The target is the HTH APSES-type domain-containing protein from Rhizopus, and the sequence shown may be only one domain of it. The binder is a nanobody, whose three variable loops (CDR1, CDR2 and CDR3) do most of the touching. Every structure and every binding outcome described here is computed, not measured in a laboratory. Residues are numbered sequentially along each chain as shown.

Target sequence: MDLNHSRPSLNVVDWEHENTACYQIEARDICVSRRQDNDMVNCTKLLNLAGLSRTRREAILNDEGHRVVARVGSMALKGVWLPLDRAKYLAETYGLTDLLYPLLVNDPSNFLSSQSN

Starting nanobody sequence: QVQLQESGGGLVQAGGSLRLSCAASGGTSRIKEMAWFRQAPGKAREFAAGIRVRSDSTDYEDSVKGRFTISRDNAKNTMYLQMNSLKPEDTAVYYCAAAVIVRSPSFSPEEEYNYWGKGTQVTVSS

In silico complex, binder last:
């Protein structure tokens, strides 16, 4: 029920395989997630949100020294995960800071929706 | 795994003060919120005070507001509960609890806390 809302909302999704949950924000039909257990951010999805080609995204991500590749999970969770500070740098570089700030702040929990129902 | 150890409980006269401590160890970087719960004899365990680790936001059960203060020392991974103006109805076992997942801006219900200490007795005599 978000067809008439323009502002991205922050949610929590479980990642049972990794025994954690993620903060998640959806913008332009792309979900960008941040693991609660270690604060890593799915930067494959972040760069996709920036509109970069697959080849360009892979080149950028292959240059990151502290990356973790997730090969299992939903499509929103698969990809290359980077530490929070690197994700903030990429968001700033590609003009995504305002769009993603609820995900990238020190404590995202204050931006979570109240329980529906 | 996260381990929690309470200290500072004891016997105190009504109107007195106690300071409880909860030291956290083992994987503490994953802790997102900590709380004190208390269980009086014959009653269910209830939330008393909580603190969010990243923001230091706090909340209190109504009956302790203004008398209890929860705080944290990040360097020591230790949570404190300063209990002032104690009343006999504050008599309870006090438990330290920690949650590693946050699902709401409100503090988590009891069943969402992953780790618990063994409890420390507080007894307030008339």

In the model, the starting design lies across two stretches of the target: one around Asp14, Ala21 and Gln36 to Asp39, the other from Asn106 to Ser114. In CDR1, the binder's Lys32 hydrogen-bonds to the backbone of target Gln36. In CDR2, Arg52 hydrogen-bonds to Ser109, Arg54 forms a salt bridge with Asp39, and Ser55 hydrogen-bonds to Asp107. In CDR3, Ile101 rests against Thr20, Ala21 and Gln36, the backbone of Val102 hydrogen-bonds to Gln36, Arg103 pairs with Asp14, and Pro105 lies against Leu112. This is the first parent sequence, and each variant below is compared with the parent sequence of the moment.

Can I order Ser57→Asn + Pro105→Ser + Ser106→Leu without worrying about losing binding?

Prediction: Yes, binding should improve, and this variant becomes the parent sequence. In CDR2, Ser57 had no steady contact, while Asn57 hydrogen-bonds to target Asn110. In CDR3, Pro105 only packed against Leu112; Ser105 hydrogen-bonds to the backbone of Leu112 and Ser114, and its own backbone pairs with that of Ser113. Leu106 now rests on Ser114, where Ser106 touched nothing steadily. The added polar contacts probably help, though the edits were not separated.

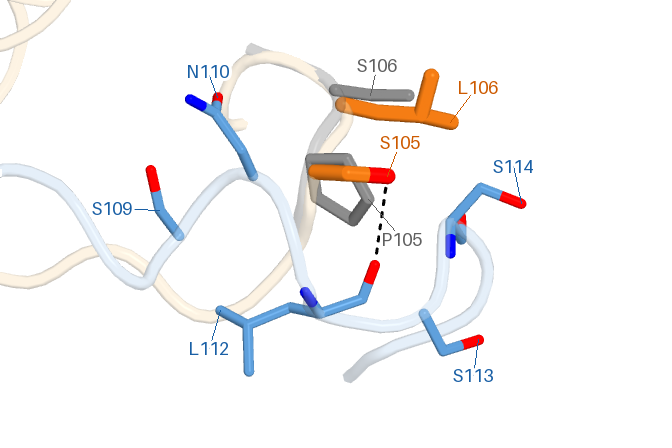
Close-up of Pro105→Ser and Ser106→Leu, with the old side chains gray, the new ones orange, and the target's Ser109, Asn110, Leu112, Ser113 and Ser114 blue. Throughout, dashed lines are the polar contacts of just the one model drawn; the discussion ignores those that don't recur across predictions.

Rate Lys32→Tyr + Arg52→Asp + Ser105→Pro: helps, hurts, or neutral?

Prediction: Hurts, by a large margin, so the parent sequence stays. The model no longer settles on a reliable placement, so new contacts cannot be read. At stake are Lys32's hold on Gln36, Arg52's hydrogen bond to Ser109 and Ser105's bonds to the 112–114 stretch. Arg52→Asp also reverses a charge close to the target's Asp107, a plausible source of repulsion, but the blame cannot be assigned to one edit.

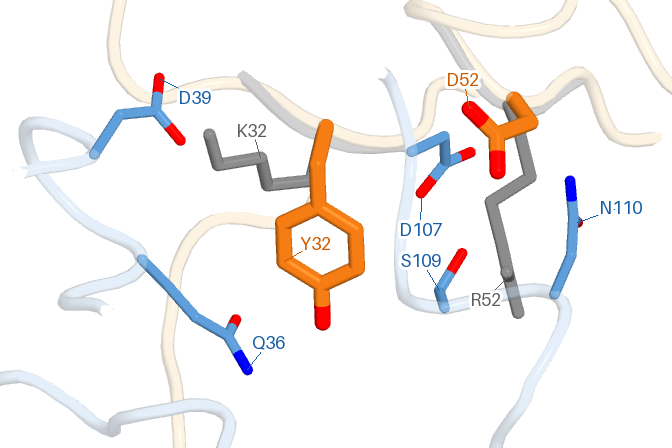
Close-up of Lys32→Tyr and Arg52→Asp, laid onto the earlier design's pose, near the target's Gln36, Asp39, Asp107, Ser109 and Asn110.

Tell me whether Ser55→Glu + Arg103→Leu + Ser105→Leu leaves the binder binding the target better or worse than the parent sequence.

Prediction: Far worse, and the parent sequence is unchanged. No trustworthy pose emerges. In the parent sequence, Ser55 hydrogen-bonds to Asp107, Arg103 pairs with Asp14, and Ser105 bonds along the 112–114 stretch. A likely factor is charge: Glu55 would put a negative group beside Asp107, while Leu103 cannot form a salt bridge with Asp14.

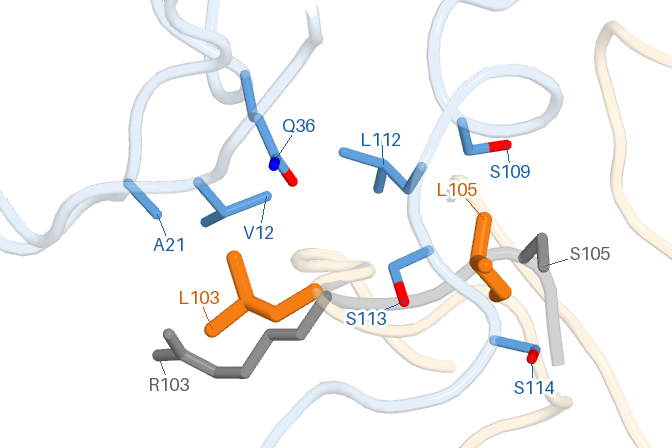
Close-up of Arg103→Leu and Ser105→Leu, laid onto the earlier design's pose, near the target's Val12, Ala21, Gln36, Ser109, Leu112, Ser113 and Ser114.

Could you please describe how the Arg52→Val + Ser104→Arg + Ser105→Gly variant fares against the target compared with the parent sequence?

Prediction: It fares far worse, and the edits are dropped. The modelled placement is too uncertain to interpret. Before the change, Arg52 reaches Ser109, Ser104 hydrogen-bonds to the backbone of Ser113, and Ser105 bonds to the backbone of Leu112 and Ser114. Valine and glycine have no polar side chain to replace those bonds, which may explain part of the loss.

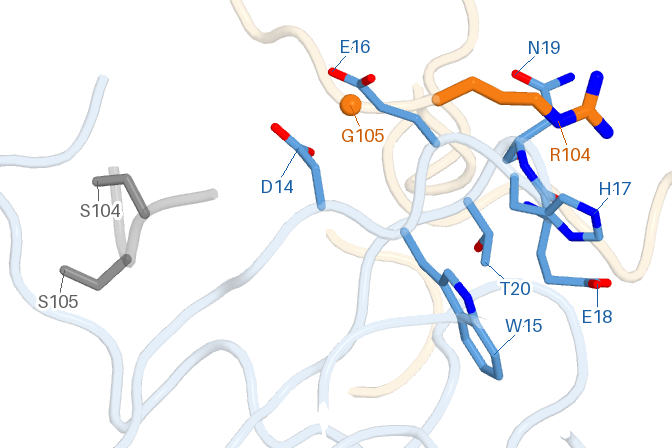
Close-up of Ser104→Arg and Ser105→Gly, laid onto the earlier design's pose, near the target's Asp14, Trp15, Glu16, His17, Glu18, Asn19 and Thr20.

Can I order Lys32→Arg + Ser55→Pro + Asn57→Arg without worrying about losing binding?

Prediction: Yes, binding should hold steady, but with no gain the parent sequence is kept. Arg32 forms a salt bridge with target Asp39, while the binder's Arg54 loses its own bridge to that residue. Pro55 still packs on Asp107 but gives up Ser55's hydrogen bond. Arg57 keeps the bond to Asn110 and also packs there. The gains and losses seem to offset each other.

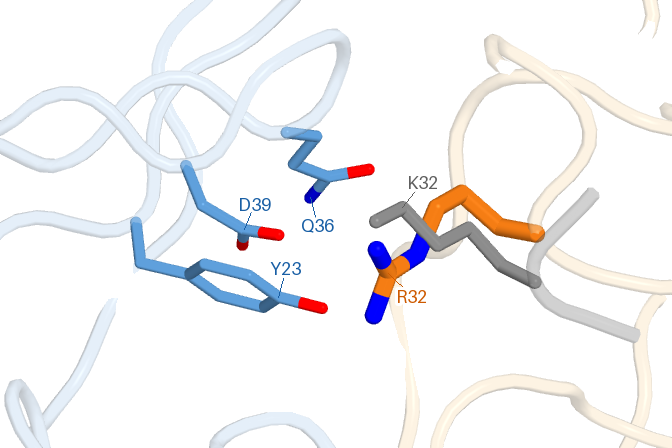
Close-up of Lys32→Arg, near the target's Tyr23, Gln36 and Asp39.

Rate Val100→Ala + Val102→Pro + Ser105→Arg: helps, hurts, or neutral?

Prediction: Hurts, and heavily; nothing is carried forward. The variant has no dependable pose. All three edits lie in CDR3, where Val100 makes only slight contact with Gln36, Val102 bonds to Gln36 through its backbone and rests on Ser109, and Ser105 bonds along the 112–114 stretch. Arg105 is much larger than serine and may not fit in the same space, though the other edits could matter as much.

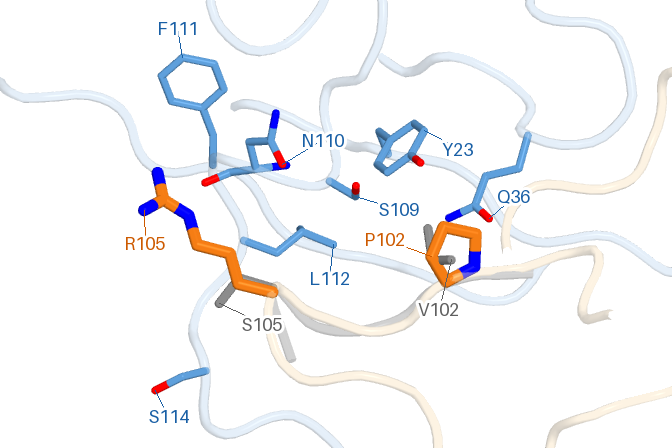
Close-up of Ser105→Arg and Val102→Pro, laid onto the earlier design's pose, near the target's Tyr23, Gln36, Ser109, Asn110, Phe111, Leu112 and Ser114.

Tell me whether Arg52→Lys + Ser104→Lys + Ser105→Gly leaves the binder binding the target better or worse than the parent sequence.

Prediction: Far worse, so the parent sequence stands. Here too the contacts cannot be followed into the variant. Lys52 keeps the positive charge of Arg52, so charge loss at that position is not the explanation. Ser104 and Ser105 both hydrogen-bond to the target's backbone in the parent sequence, and replacing them with a long charged chain and a bare glycine probably costs some of that polar contact.

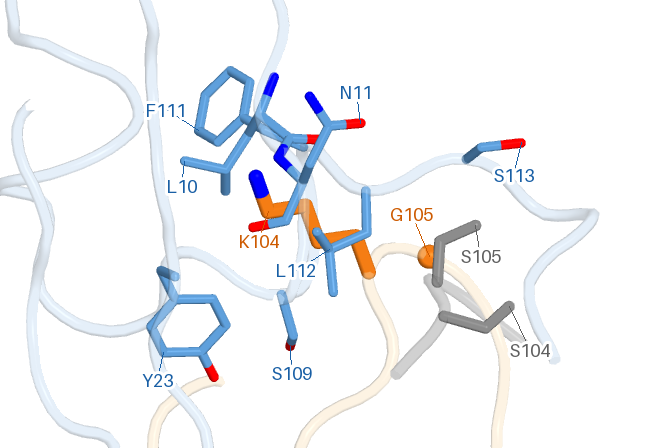
Close-up of Ser104→Lys and Ser105→Gly, laid onto the earlier design's pose, near the target's Leu10, Asn11, Tyr23, Ser109, Phe111, Leu112 and Ser113.

Could you please describe how the Lys32→Gly + Arg54→Thr + Leu106→Pro variant fares against the target compared with the parent sequence?

Prediction: It fares far worse, and the edits are set aside. No firm pose is found. The parent sequence's Arg54 is its busiest CDR2 residue, with a salt bridge to Asp39 and further contacts at Asn106 and Asp107. Thr54 is uncharged and cannot make that salt bridge, a probable contributor. Lys32's contacts with Gln36 and Leu106's packing on Ser114 are also put at risk.

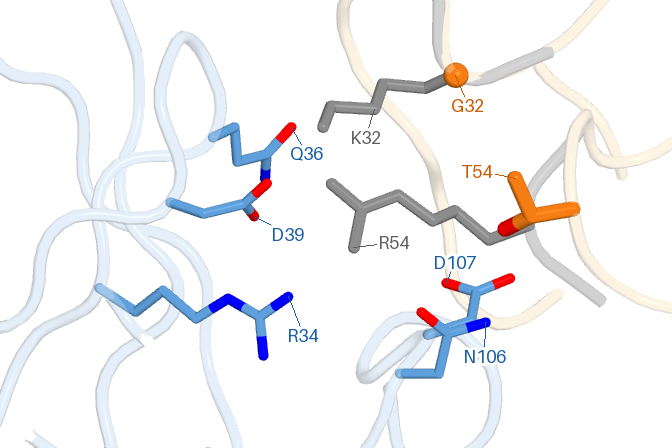
Close-up of Arg54→Thr and Lys32→Gly, laid onto the earlier design's pose, near the target's Arg34, Gln36, Asp39, Asn106 and Asp107.

Can I order Val100→Thr + Ser105→Phe + Leu106→Met without worrying about losing binding?

Prediction: No, binding likely drops a great deal, and the parent sequence remains. The model gives no clear placement. Val100 has only a marginal contact to lose, and Leu106→Met swaps one nonpolar side chain for another. Ser105→Phe is the sharpest change in character, putting a bulky aromatic ring where a small polar side chain had bonded to the target's backbone; it is a reasonable suspect, not a proven one.

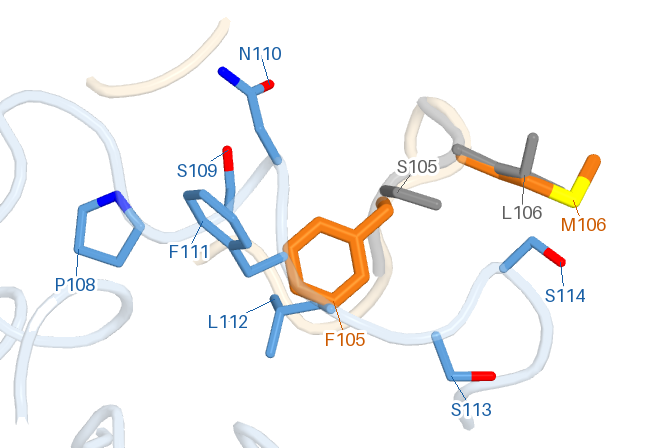
Close-up of Ser105→Phe and Leu106→Met, laid onto the earlier design's pose, near the target's Pro108, Ser109, Asn110, Phe111, Leu112, Ser113 and Ser114.

Rate Lys32→Met + Ser105→Gln + Glu112→Gln: helps, hurts, or neutral?

Prediction: Helps, and all three edits enter the new parent sequence. Met32 trades Lys32's hydrogen bond for packing on target Tyr23 and Gln36. Gln105 hydrogen-bonds to the backbone of Asn110, packs on Ser114 and keeps the backbone pairing with Ser113. Binder residue 112 has no steady contact before or after. Nonpolar methionine may suit the aromatic Tyr23 better than charged lysine, but the edits' shares are unknown.

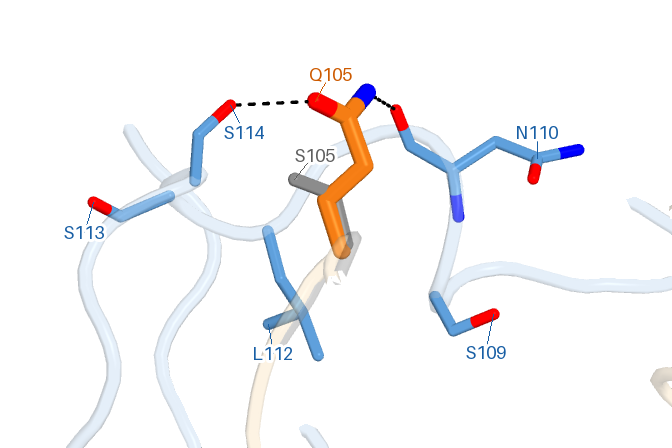
Close-up of Ser105→Gln, near the target's Ser109, Asn110, Leu112, Ser113 and Ser114.

Tell me whether Arg52→Thr + Ser55→Lys + Leu106→Phe leaves the binder binding the target better or worse than the parent sequence.

Prediction: Far worse, and the parent sequence is retained. The pose shifts. Thr52 has no steady contact where Arg52 had bonded to Ser109, Lys55 packs on Asp107 without Ser55's hydrogen bond, and Phe106 loses Leu106's packing on Ser114. Met32 also comes away from Tyr23 and Gln36. Threonine is much shorter than arginine, which may be why the Ser109 contact disappears.

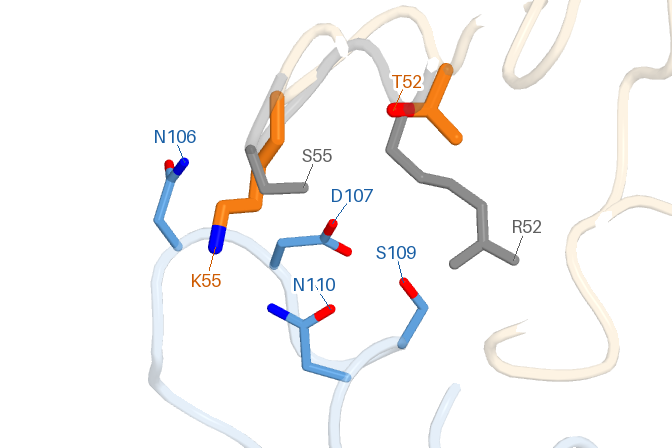
Close-up of Ser55→Lys and Arg52→Thr, near the target's Asn106, Asp107, Ser109 and Asn110.

Could you please describe how the Gln105→Pro + Leu106→Gly + Glu111→Asp variant fares against the target compared with the parent sequence?

Prediction: It fares worse, so the parent sequence does not change. Pro105 packs on Leu112, Ser113 and Ser114, but Gln105's hydrogen bonds to Asn110 and Ser113 are gone. Gly106 makes no steady contact, and Ser104 loses its bond to the backbone of Ser113. Binder residue 111 is not in steady contact either way. Packing alone seems a poor substitute for the lost polar contacts.

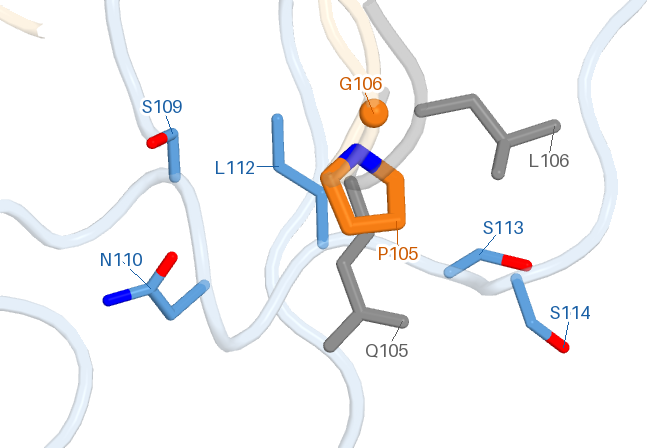
Close-up of Gln105→Pro and Leu106→Gly, near the target's Ser109, Asn110, Leu112, Ser113 and Ser114.

Can I order Arg30→Ile + Val102→Lys + Arg103→Tyr without worrying about losing binding?

Prediction: No, binding likely falls sharply, and the edits go no further. The resulting pose is unreliable. In the parent sequence, Arg30 in CDR1 hydrogen-bonds to the backbone of Asn19, Val102's backbone bonds to Gln36, and Arg103 pairs with Asp14. Tyr103 has no positive charge to hold Asp14, which likely contributes.

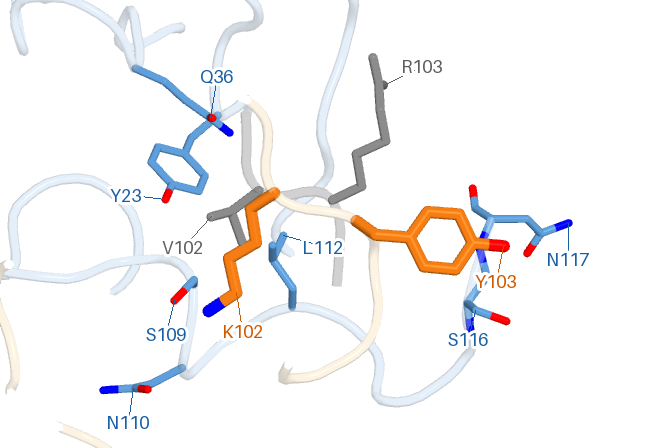
Close-up of Arg103→Tyr and Val102→Lys, laid onto the earlier design's pose, near the target's Tyr23, Gln36, Ser109, Asn110, Leu112, Ser116 and Asn117.

Rate Ser29→Pro + Arg54→Tyr + Val102→His: helps, hurts, or neutral?

Prediction: Hurts, severely, and the parent sequence holds. The variant's contacts cannot be established. Ser29 only grazes target Asp37, so it has little to lose. Arg54 has more: its salt bridge with Asp39, a backbone bond to Asn106 and packing on Asp107. Tyrosine lacks the charge for that bridge, a plausible cause, although Val102→His also alters a residue that bonds to Gln36 through its backbone.

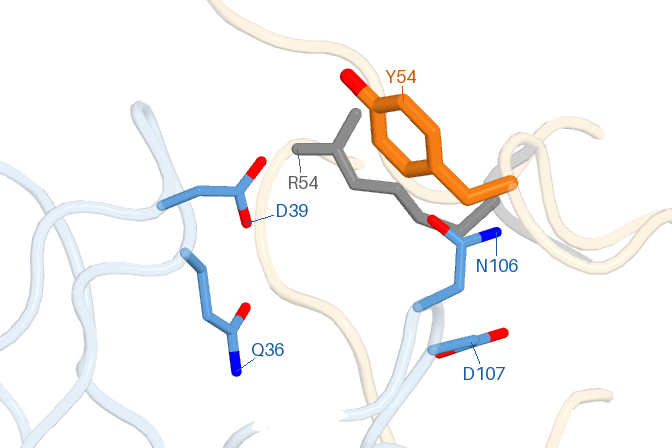
Close-up of Arg54→Tyr, laid onto the earlier design's pose, near the target's Gln36, Asp39, Asn106 and Asp107.

Tell me whether Arg52→Val + Ile101→Lys + Leu106→Val leaves the binder binding the target better or worse than the parent sequence.

Prediction: Far worse; the parent sequence carries on. Again, no pose can be trusted. Arg52 had bonded to Ser109, Ile101 had packed on Thr20 and Ala21, and Leu106 had packed on Ser114. Lys101 would bring a charge to a spot where a nonpolar side chain lay against alanine, and Val52 cannot hydrogen-bond through its side chain. Either could account for some of the loss.

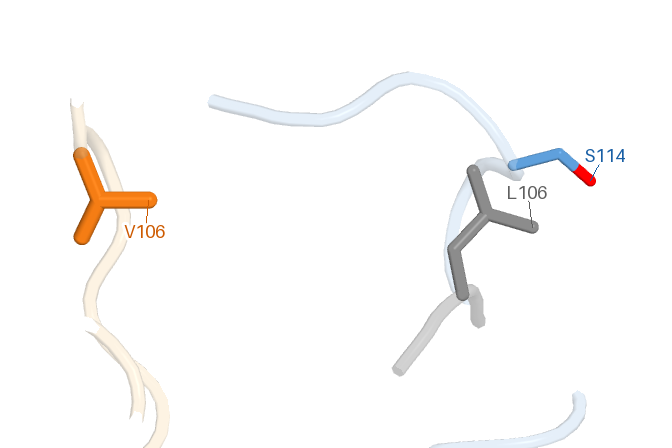
Close-up of Leu106→Val, laid onto the earlier design's pose, near the target's Ser114.

Could you please describe how the Met32→Gln + Gln105→Pro + Leu106→Gly variant fares against the target compared with the parent sequence?

Prediction: It fares far worse, and none of the edits is kept. The model cannot place it with confidence. Gln105→Pro and Leu106→Gly were also paired in an earlier variant that did worse, though by less. Here Met32, which packs on Tyr23 and Gln36, changes too. Swapping it for polar glutamine may deepen the loss, but the third edit differed between the two variants, so this is only suggestive.

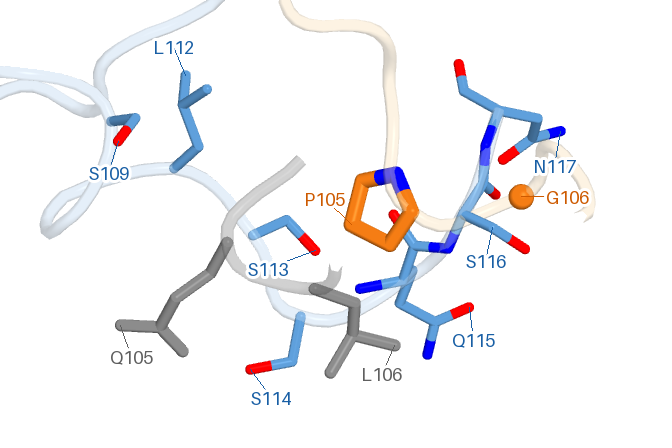
Close-up of Gln105→Pro and Leu106→Gly, laid onto the earlier design's pose, near the target's Ser109, Leu112, Ser113, Ser114, Gln115, Ser116 and Asn117.

Can I order Glu33→Ser + Gln105→Ser + Pro109→Asn without worrying about losing binding?

Prediction: Yes, binding should improve, and the three edits are adopted. Ser105 packs on Asn110 and Leu112, hydrogen-bonds to the backbone of Leu112 and keeps the pairing with Ser113. Asn109 makes only faint contact with Ser114 and Gln115, and residue 33 has no steady contact before or after. Elsewhere, Arg54 gains a hydrogen bond to the backbone of Asp37, and Met32 moves from Tyr23 to Asp37. The contacts do not show which edit matters most.

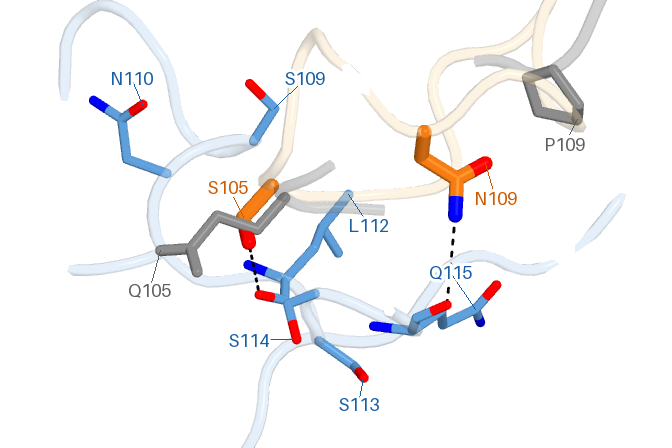
Close-up of Gln105→Ser and Pro109→Asn, near the target's Ser109, Asn110, Leu112, Ser113, Ser114 and Gln115.

That last variant is the best design overall, predicted to bind far better than the starting one, with a confidently modelled interface. It differs from the start by Lys32→Met, Glu33→Ser, Ser57→Asn, Pro105→Ser, Ser106→Leu, Pro109→Asn and Glu112→Gln.

Final nanobody sequence: QVQLQESGGGLVQAGGSLRLSCAASGGTSRIMSMAWFRQAPGKAREFAAGIRVRSDNTDYEDSVKGRFTISRDNAKNTMYLQMNSLKPEDTAVYYCAAAVIVRSSLFSNEEQYNYWGKGTQVTVSS

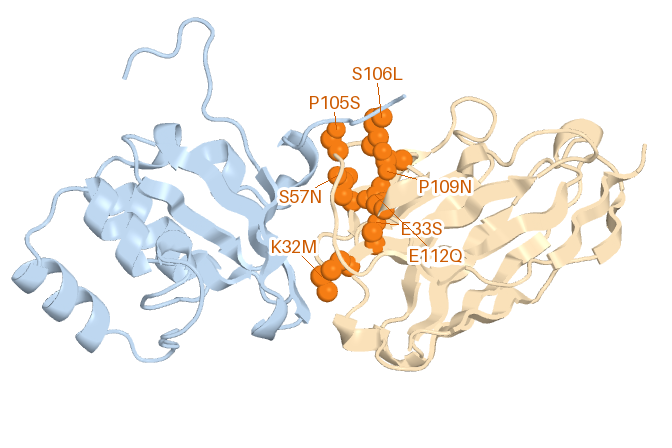
The whole final complex, with the target pale blue, the binder pale orange, and the side chains that differ from the start shown as orange spheres.

What does this target want from a binder? The predictions favor positive charge facing its acidic residues: Arg103 against Asp14, and Arg54 against Asp39. Every variant that replaced either arginine was predicted far worse, though always alongside other edits. Arg52, bonded to Ser109, follows the same pattern, and even lysine appeared there only in a failing combination.

Near Asp107, small polar side chains serve well: Ser55 and, in the final model, Asn57 both hydrogen-bond to it. Proline at 55 and arginine at 57 were tolerated together, so these positions have some latitude. An acidic residue at 55 is best avoided.

Along target residues 110 to 114, the predictions favor polar side chains at binder position 105, with serine and glutamine both found in improved designs. Glycine, leucine, phenylalanine and arginine appeared there only in losing combinations, as did every return to proline. Ser104 is best left small and polar. Leucine suits position 106, and no replacement tried there held up, though none was tested alone.

Near Gln36, the predictions favor nonpolar Met32, Ile101 and Val102, the last of which bonds through its backbone. Position 32 also accepted arginine in a neutral variant, so its preference is softer. These lessons come from combined edits, so single changes at 32, 105 and 106 would be the clearest next test.